The starting design is a 64-residue minibinder against the chemotaxis protein CheY from Sphingobium yanoikuyae.

Target sequence: MNRSILVVEDDPVIAQLLVEMLEQAHYVVDGPHATLSDGVEAVARNMPAGAVLDIRLKREDVGLLADDLELYDIPYLFCSGDCQDFRVRPGG

Starting design: DNEIIQDYKILRSNLPGAAQILVDSFDPVRENPSWAIEISLNPAYDPDLGELVVLIRKRIRRKN

A model of the two together, with the target as the first chain:
Amino acid sequence: MNRSILVVEDDPVIAQLLVEMLEQAHYVVDGPHATLSDGVEAVARNMPAGAVLDIRLKREDVGLLADDLELYDIPYLFCSGDCQDFRVRPGG
Amino acid sequence: DNEIIQDYKILRSNLPGAAQILVDSFDPVRENPSWAIEISLNPAYDPDLGELVVLIRKRIRRKN
């Protein structure tokens, strides 16, 4: 099975966290790539098993990368580093 | 309204568990092209546990 995961994320804290998470789970990380154009080129070189894309890239023309991923049947999701609404202590 | 939110708190010492939550999302995305999954990751300190954690929020919704 291909264990390569594409990461397109320009926030160094979140990018490092993603890489550490994935590598400790024995995935090969393609990235982190800071731009959509680098992500497009990365897919052209090596088709990953999945992709994690910075949610802020929705403001850019993410459709080109997403179109390529969908063409090759590569699942992708959007990721961000802003989870300030998490409840640390639920009432139960 | 067609949004499902799932929250996870994973110890920083268990990053493979955090990775598994993220990677497990790829199968539903592939099998359900009308659905989108957005993930929020937040490295944090949990004062009740006294430990570093990764807070993960999965937001599952229909595209469009």
């Amino acid at each position: 099975m291909n264990r390569s995961i594409l990461v397109v994320e320009d926030d160094p804290v979140i990018a490092q966290l993603l890489v550490e998470m994935l590598e400790q789970a024995h995935y090969v990380v393609d990235g982190p790539h800071a731009t959509l154009s680098d992500g497009v080129e990365a897919v052209a070189r090596n088709m990953p098993a999945g992709a994690v894309l910075d949610i802020r890239l929705k403001r850019e023309d993410v459709g080109l990368l997403a179109d390529d991923l969908e063409l090759y049947d590569i699942p992708y999701l959007f990721c961000s580093g802003d989870c300030q609404d998490f409840r640390v202590r639920p009432g139960g | 309204d067609n949004e499902i939110i799932q929250d996870y708190k994973i110890l920083r010492s268990n990053l493979p568990g955090a990775a598994q939550i993220l990677v497990d999302s790829f199968d539903p995305v592939r099998e359900n092209p009308s659905w989108a999954i957005e993930i929020s990751l937040n490295p944090a300190y949990d004062p009740d546990l006294g430990e570093l954690v990764v807070l993960i929020r999965k937001r599952i919704r229909r595209k469009n």

The binder's first helix lies across the target's Met21, Gln24 and Leu77. Its second strand pairs with the backbone of the target's Phe78 and Ser80, and salt bridges reach the target's Glu20, Lys58 and Glu70. Every structure and outcome here comes from computation, with nothing measured at the bench.

Each variant is compared with the working design, the best so far. Changes are always in the binder, and the residues they touch are the target's.

## Variant 1

Problem: Leu15 rests on Glu20, Met21 and Gln24, while Pro43 and Val54 touch Leu17. Would you expect L15Q, P43V and V54F to destabilise the complex?

Solution: Yes, the predicted loss is large, and no reliable pose emerges. Polar glutamine may cover Met21 poorly, or phenylalanine may crowd Leu17.

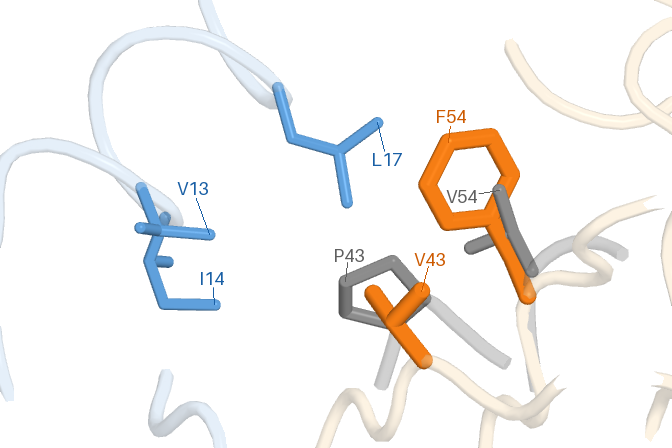
P43V and V54F overlaid on the earlier pose near target Val13, Ile14 and Leu17, with old side chains gray, new ones orange and target residues blue. In every panel, a dashed line is a polar contact in that particular model; the discussion ignores those that don't recur across predictions.

## Variant 2

Problem: Pro47 grazes Val88, Ile56 grazes Phe86, and Arg57 lies against Phe86. Do P47A, I56L and R57P send predicted binding up, down or nowhere?

Solution: Far down, with no dependable placement. Proline lacks a backbone NH and may disrupt the binder's third strand.

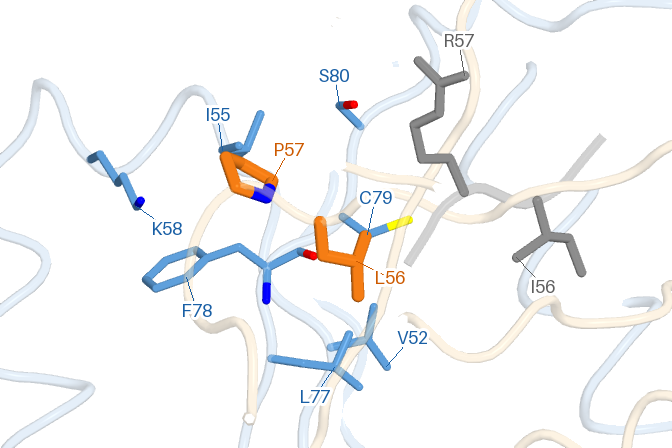
R57P and I56L overlaid on the earlier pose near target Ile55, Lys58 and Phe78.

## Variant 3

Problem: Pro16 touches Gln24 and Ala25, Ala19 touches Met21 and Leu22, and the binder's own Leu22 meets Val52. Do P16D, A19G and L22M improve predicted binding?

Solution: No, a large regression, and the pose is uncertain. Glycine removes a packing methyl and may loosen the helix, though any of the changes could contribute.

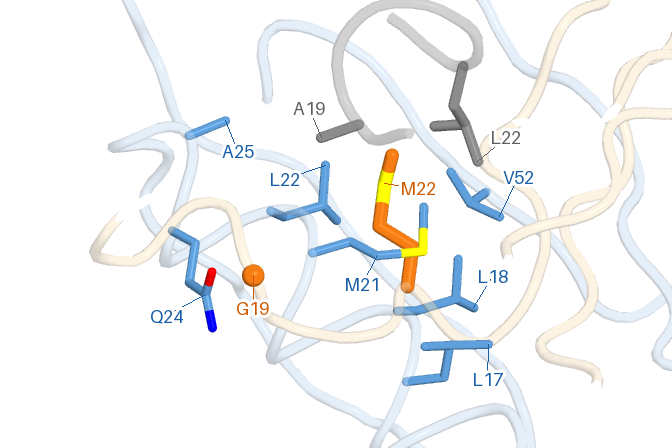
L22M and A19G overlaid on the earlier pose near target Met21, Leu22 and Val52.

## Variant 4

Problem: Ser25 brushes Leu77, and Ile37 brushes Leu77 and Phe78. Is a variant with S25G and I37V worth synthesizing for tighter predicted binding?

Solution: Yes, likely worth it, and it becomes the working design. Gly25 still only brushes Leu77, but Val37 packs against it and forms a backbone hydrogen bond with Phe78. Smaller side chains may let the strand settle closer, although binder Arg30 leaves Pro75 and binder Ser40 loses its hydrogen bond to Ser80.

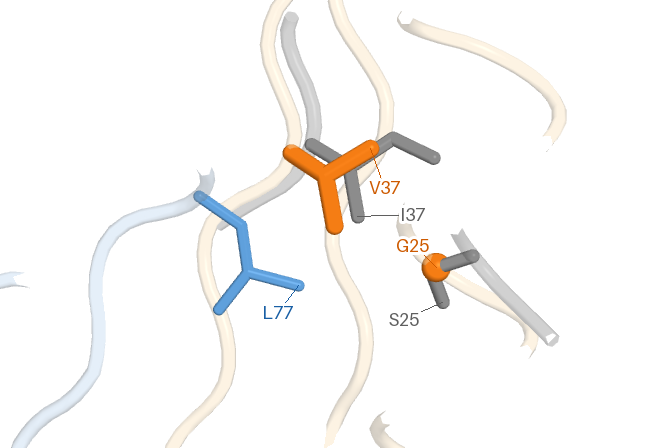
I37V and S25G beside target Leu77.

## Variant 5

Problem: Val29 touches Pro75. Leu41 nestles among Leu17, Leu18, Met21 and Cys79, its backbone bonded to Ser80. Should V29A and L41Y destabilise the complex?

Solution: Yes, the model finds it much less stable. The pose shifts, and Ala29 merely grazes Tyr76. Tyr41 keeps the Ser80 bond and hydrogen-bonds to Ile14's backbone, but loses Met21. The ring may be too long for this hydrophobic pocket.

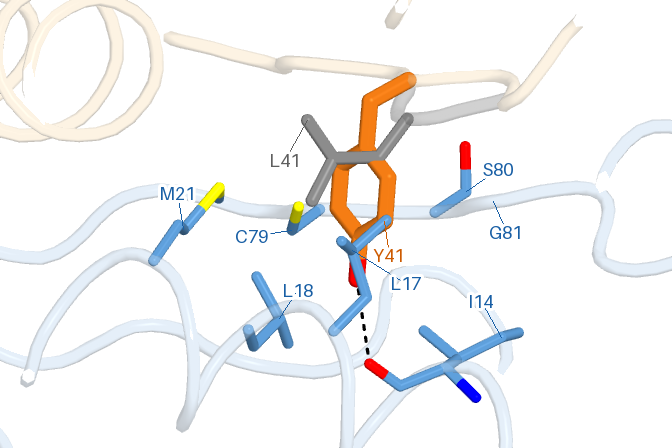
L41Y among target Ile14, Leu17, Leu18, Met21 and Cys79.

## Variant 6

Problem: Leu41 fills that same pocket, while Arg59 has no lasting contact. With L41I and R59M, is predicted binding up, down or flat?

Solution: Sharply down, with no trustworthy pose. Isoleucine branches nearer the backbone than leucine, so the pocket may care about shape as well as greasiness. R59M could also contribute.

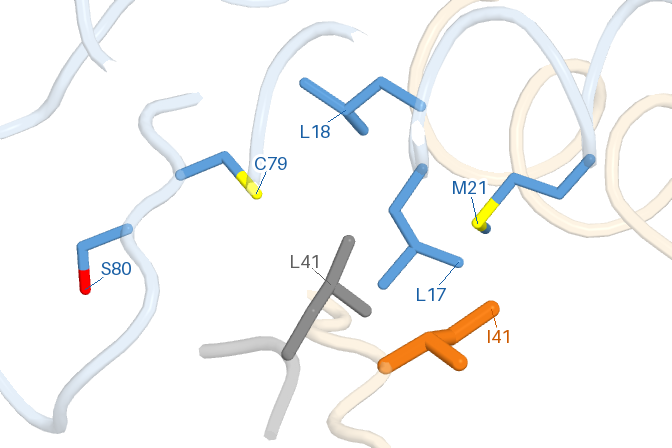
L41I overlaid on the earlier pose near target Leu17, Leu18, Met21 and Cys79.

## Variant 7

Problem: Arg12 forms a salt bridge with Glu20. Ile39 touches Leu77 and pairs its backbone with Phe78 and Ser80. Are R12K and I39R a predicted improvement?

Solution: No, a severe regression that leaves the pose unresolved. Lysine keeps the charge, so the likelier cause is arginine bringing a charge beside hydrophobic Leu77.

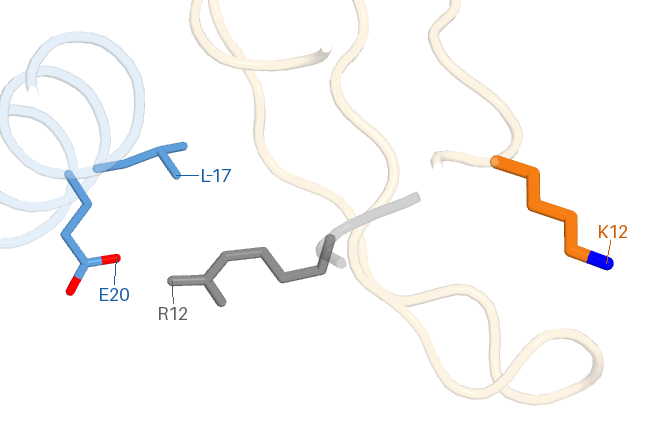
R12K overlaid on the earlier pose near target Leu17 and Glu20.

## Variant 8

Problem: Binder Leu22 now rests on Met21, and Arg57 has no stable partner. Would L22F and R57Y be worth making for tighter predicted binding?

Solution: No, the variant probably binds far worse, and the model cannot place it reliably. A rigid ring may not fit where leucine sits between helix and target.

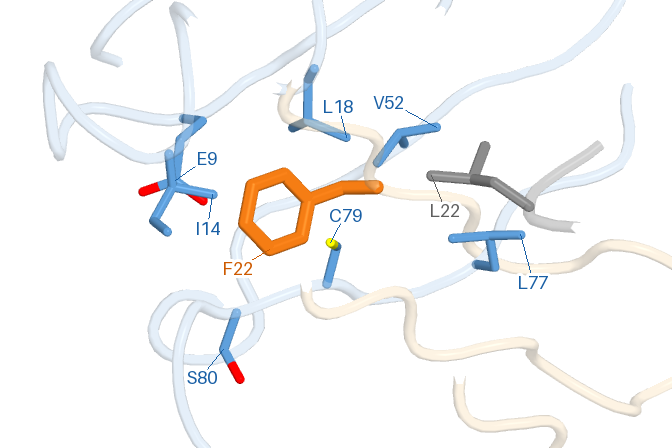
L22F overlaid on the earlier pose near target Leu18, Val52 and Leu77.

## Variant 9

Problem: Gly25 skims Leu77, and Leu41 occupies the pocket beside Cys79. Would you expect G25E and L41S to destabilise the complex?

Solution: Yes, heavily, in the prediction. Glu25 reaches Leu77, but Ser41 only grazes Ile14 and Gly81 and lacks the Ser80 bond. The pose moves, pulling binder Val29 off Pro75 and binder Glu38 off Ile55. Small, polar serine probably leaves the pocket unfilled.

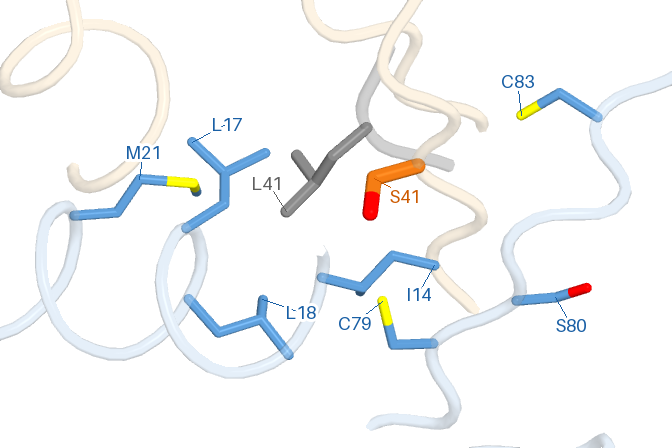
L41S near target Ile14, Leu17, Leu18, Met21 and Cys79.

## Variant 10

Problem: Asp1 makes no regular contact, and Pro16 lies on Gln24 and Ala25. Do D1P and P16E move predicted binding up, down or neither?

Solution: Neither: it is about flat, so the working design stays. Pro1 remains free, Glu16 keeps both contacts, and binder Arg30 regains Pro75. Position 16 seems exposed enough to accept a charge.

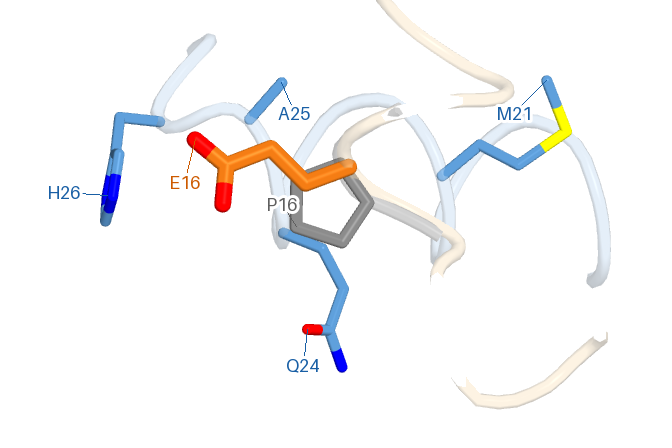
P16E near target Gln24 and Ala25.

## Variant 11

Problem: Pro16 touches Gln24 and Ala25, and Ala18 touches Met21. Do P16K and A18L improve predicted binding?

Solution: Yes, an improvement, and both are carried forward. Lys16 barely reaches Gln24, while the new Leu18 packs on Met21. Binder Arg12, Ala19 and Leu22 gain target Leu17, Gln24 and Leu18 respectively, though binder Ile39 leaves Leu77. Leucine may bury Met21 more fully, but neither change is tested alone.

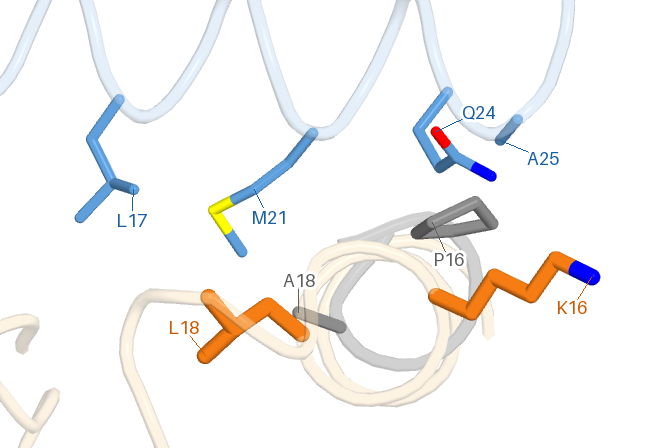
P16K and A18L near target Met21, Gln24 and Ala25.

## Variant 12

Problem: Ser40 lightly touches Ser80, Asp82 and Cys83, and Asn42 has no consistent contact. Is the S40P, N42T variant worth synthesizing for tighter predicted binding?

Solution: No, it probably binds much worse, and no credible pose appears. Proline may distort the strand between binder residues 39 and 41, which both pair with the target's backbone.

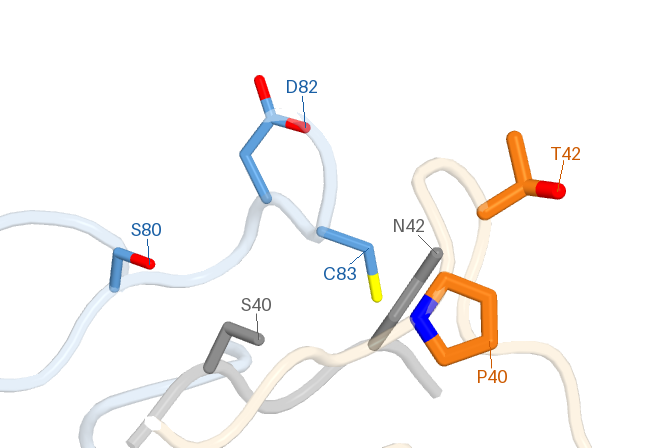
S40P and N42T overlaid on the earlier pose near target Ser80, Asp82 and Cys83.

## Variant 13

Problem: Leu15 sits on Glu20, Met21 and Gln24. Val37 touches Leu77 and bonds to Phe78, and Glu38 lies on Ile55 and Phe78. Should L15H, V37W and E38I destabilise the complex?

Solution: Yes, the computed loss is large, with no settled pose. Bulky tryptophan may pry the paired strands apart, although the other changes also disturb contacting residues.

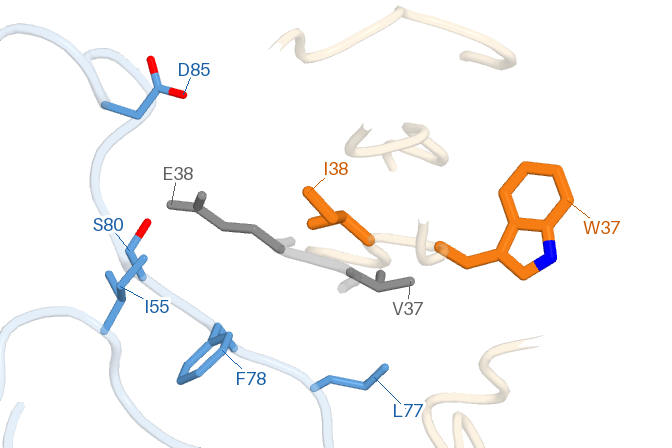
V37W and E38I overlaid on the earlier pose near target Ile55, Leu77 and Phe78.

## Variant 14

Problem: Gly25 skims Leu77, Leu41's pocket now includes Ile14, and Leu55 has no lasting contact. Up, down or flat for predicted binding with G25V, L41F and L55I?

Solution: Steeply down. Val25 packs on Leu77, Phe41 keeps the pocket contacts except Ile14, and Ile55 stays free. Neighbouring binder residues both gain and lose partners, so the contacts hardly explain the drop. Added bulk at 25 or 41 may strain the fit.

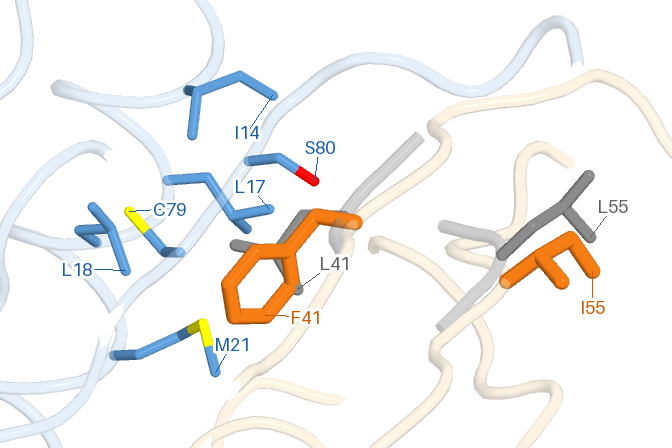
L41F and L55I, with target Ile14, Leu17, Leu18, Met21 and Cys79.

## Variant 15

Problem: Pro28, Tyr45 and Pro47 have no steady contact with the target. Do P28Y, Y45F and P47K represent a predicted improvement?

Solution: Yes, and this becomes the working design. None of the new residues holds a contact either. However, binder Phe26 gains Ile5 and Val52 and binder Val29 gains Leu77, while binder Val23 leaves Tyr27. The effect is presumably indirect, perhaps because removing a helix proline helps seat Phe26.

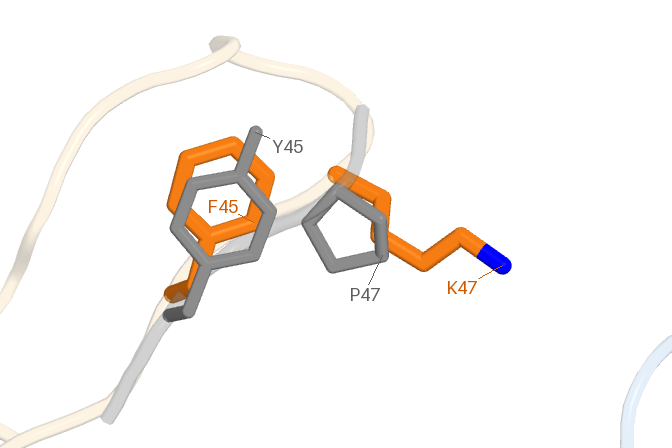
Y45F and P47K, with no target residue close enough to draw.

## Variant 16

Problem: Binder Leu22 packs on target Leu18, Met21 and Leu22, and Val23 grazes Ala25. Are L22Q and V23A worth making for tighter predicted binding?

Solution: No, binding is probably far weaker, and the placement is unreliable. Glutamine would bury a polar amide among hydrophobic side chains, a plausible cost.

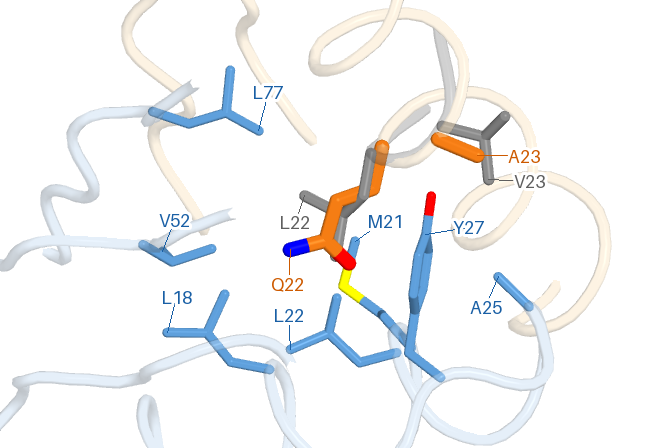
L22Q and V23A overlaid on the earlier pose near target Leu18, Met21, Leu22 and Ala25.

## Variant 17

Problem: Gly25 skims Leu77, while Phe26 nests among Ile5, Gly50, Ala51, Val52, Pro75, Tyr76 and Leu77. Would you expect G25A and F26D to destabilise the complex?

Solution: Yes, greatly, according to the model, which finds no convincing pose. Aspartate probably underfills this largely nonpolar hollow and puts an unpaired charge in it.

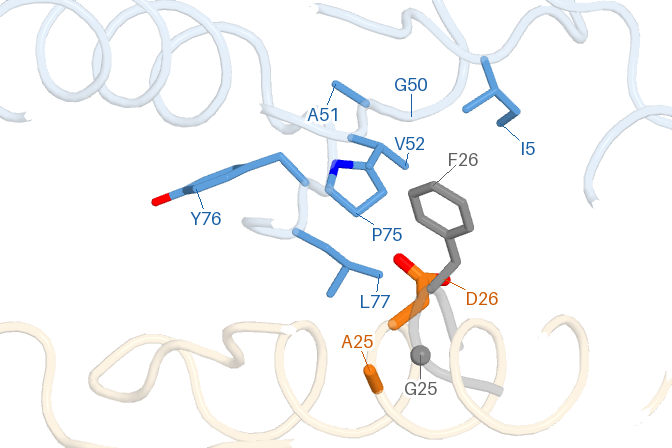
F26D and G25A overlaid on the earlier pose near target Ile5, Val52, Pro75 and Leu77.

## Variant 18

Problem: Glu38 lies on Ile55 and Phe78 and forms a salt bridge with Lys58, and Lys63 forms another with Glu70. Do E38Y and K63Y take predicted binding up, down or nowhere?

Solution: A long way down. Tyr38 keeps Ile55 and Phe78 and adds Phe86, while Tyr63 only brushes Asp67. Other contacts are traded, but both salt bridges vanish, and the extra packing apparently cannot replace them.

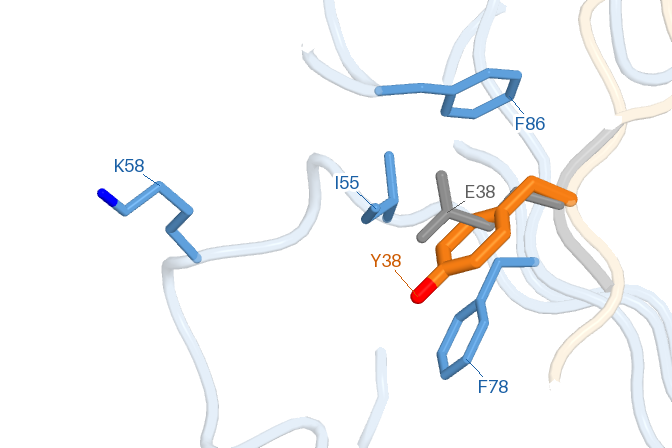
E38Y near target Ile55, Lys58, Phe78 and Phe86.

## What the target asks of a binder

The best design is variant 15, carrying P16K, A18L, S25G, P28Y, I37V, Y45F and P47K. Its predicted binding is far better than the starting design's, and its interface is modelled with confidence.

Final design: DNEIIQDYKILRSNLKGLAQILVDGFDYVRENPSWAVEISLNPAFDKDLGELVVLIRKRIRRKN

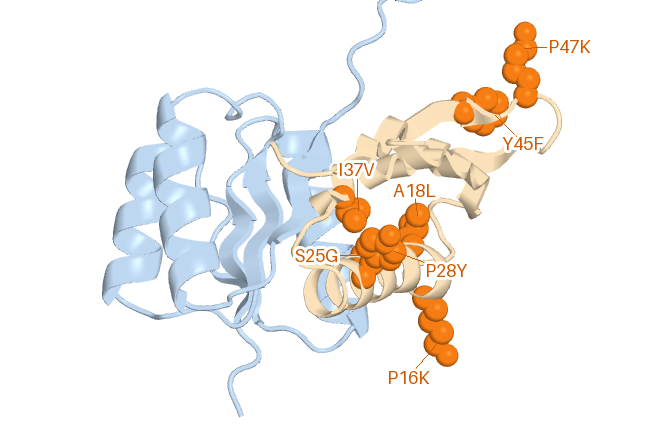
The whole final complex, with the target pale blue, the binder pale orange and side chains that differ from the start as orange spheres.

Because changes always came in groups, single-position preferences are inferences. The predictions favor a binder strand whose residues 37, 39 and 41 pair with the backbone of target Phe78 and Ser80, with compact valine at 37 and a nonpolar residue at 39. Leucine suits binder position 41, in the pocket of target Ile14, Leu17, Leu18, Met21 and Cys79. Variants with tyrosine, phenylalanine, isoleucine or serine there all fare much worse.

On the binder's helix, the predictions favor leucines at 18 and 22 against target Met21, leucine at 15 beside target Gln24, glycine at 25, and phenylalanine at 26 in the hollow by target Val52 and Leu77. Position 16 tolerates charge. Around this core, they favor keeping binder Arg12, Glu38 and Lys63 opposite target Glu20, Lys58 and Glu70.

They argue against prolines in the binder's strands, polar or charged groups in the hydrophobic pockets, extra bulk at 22, 25, 37 or 41, and trading salt bridges for aromatic packing.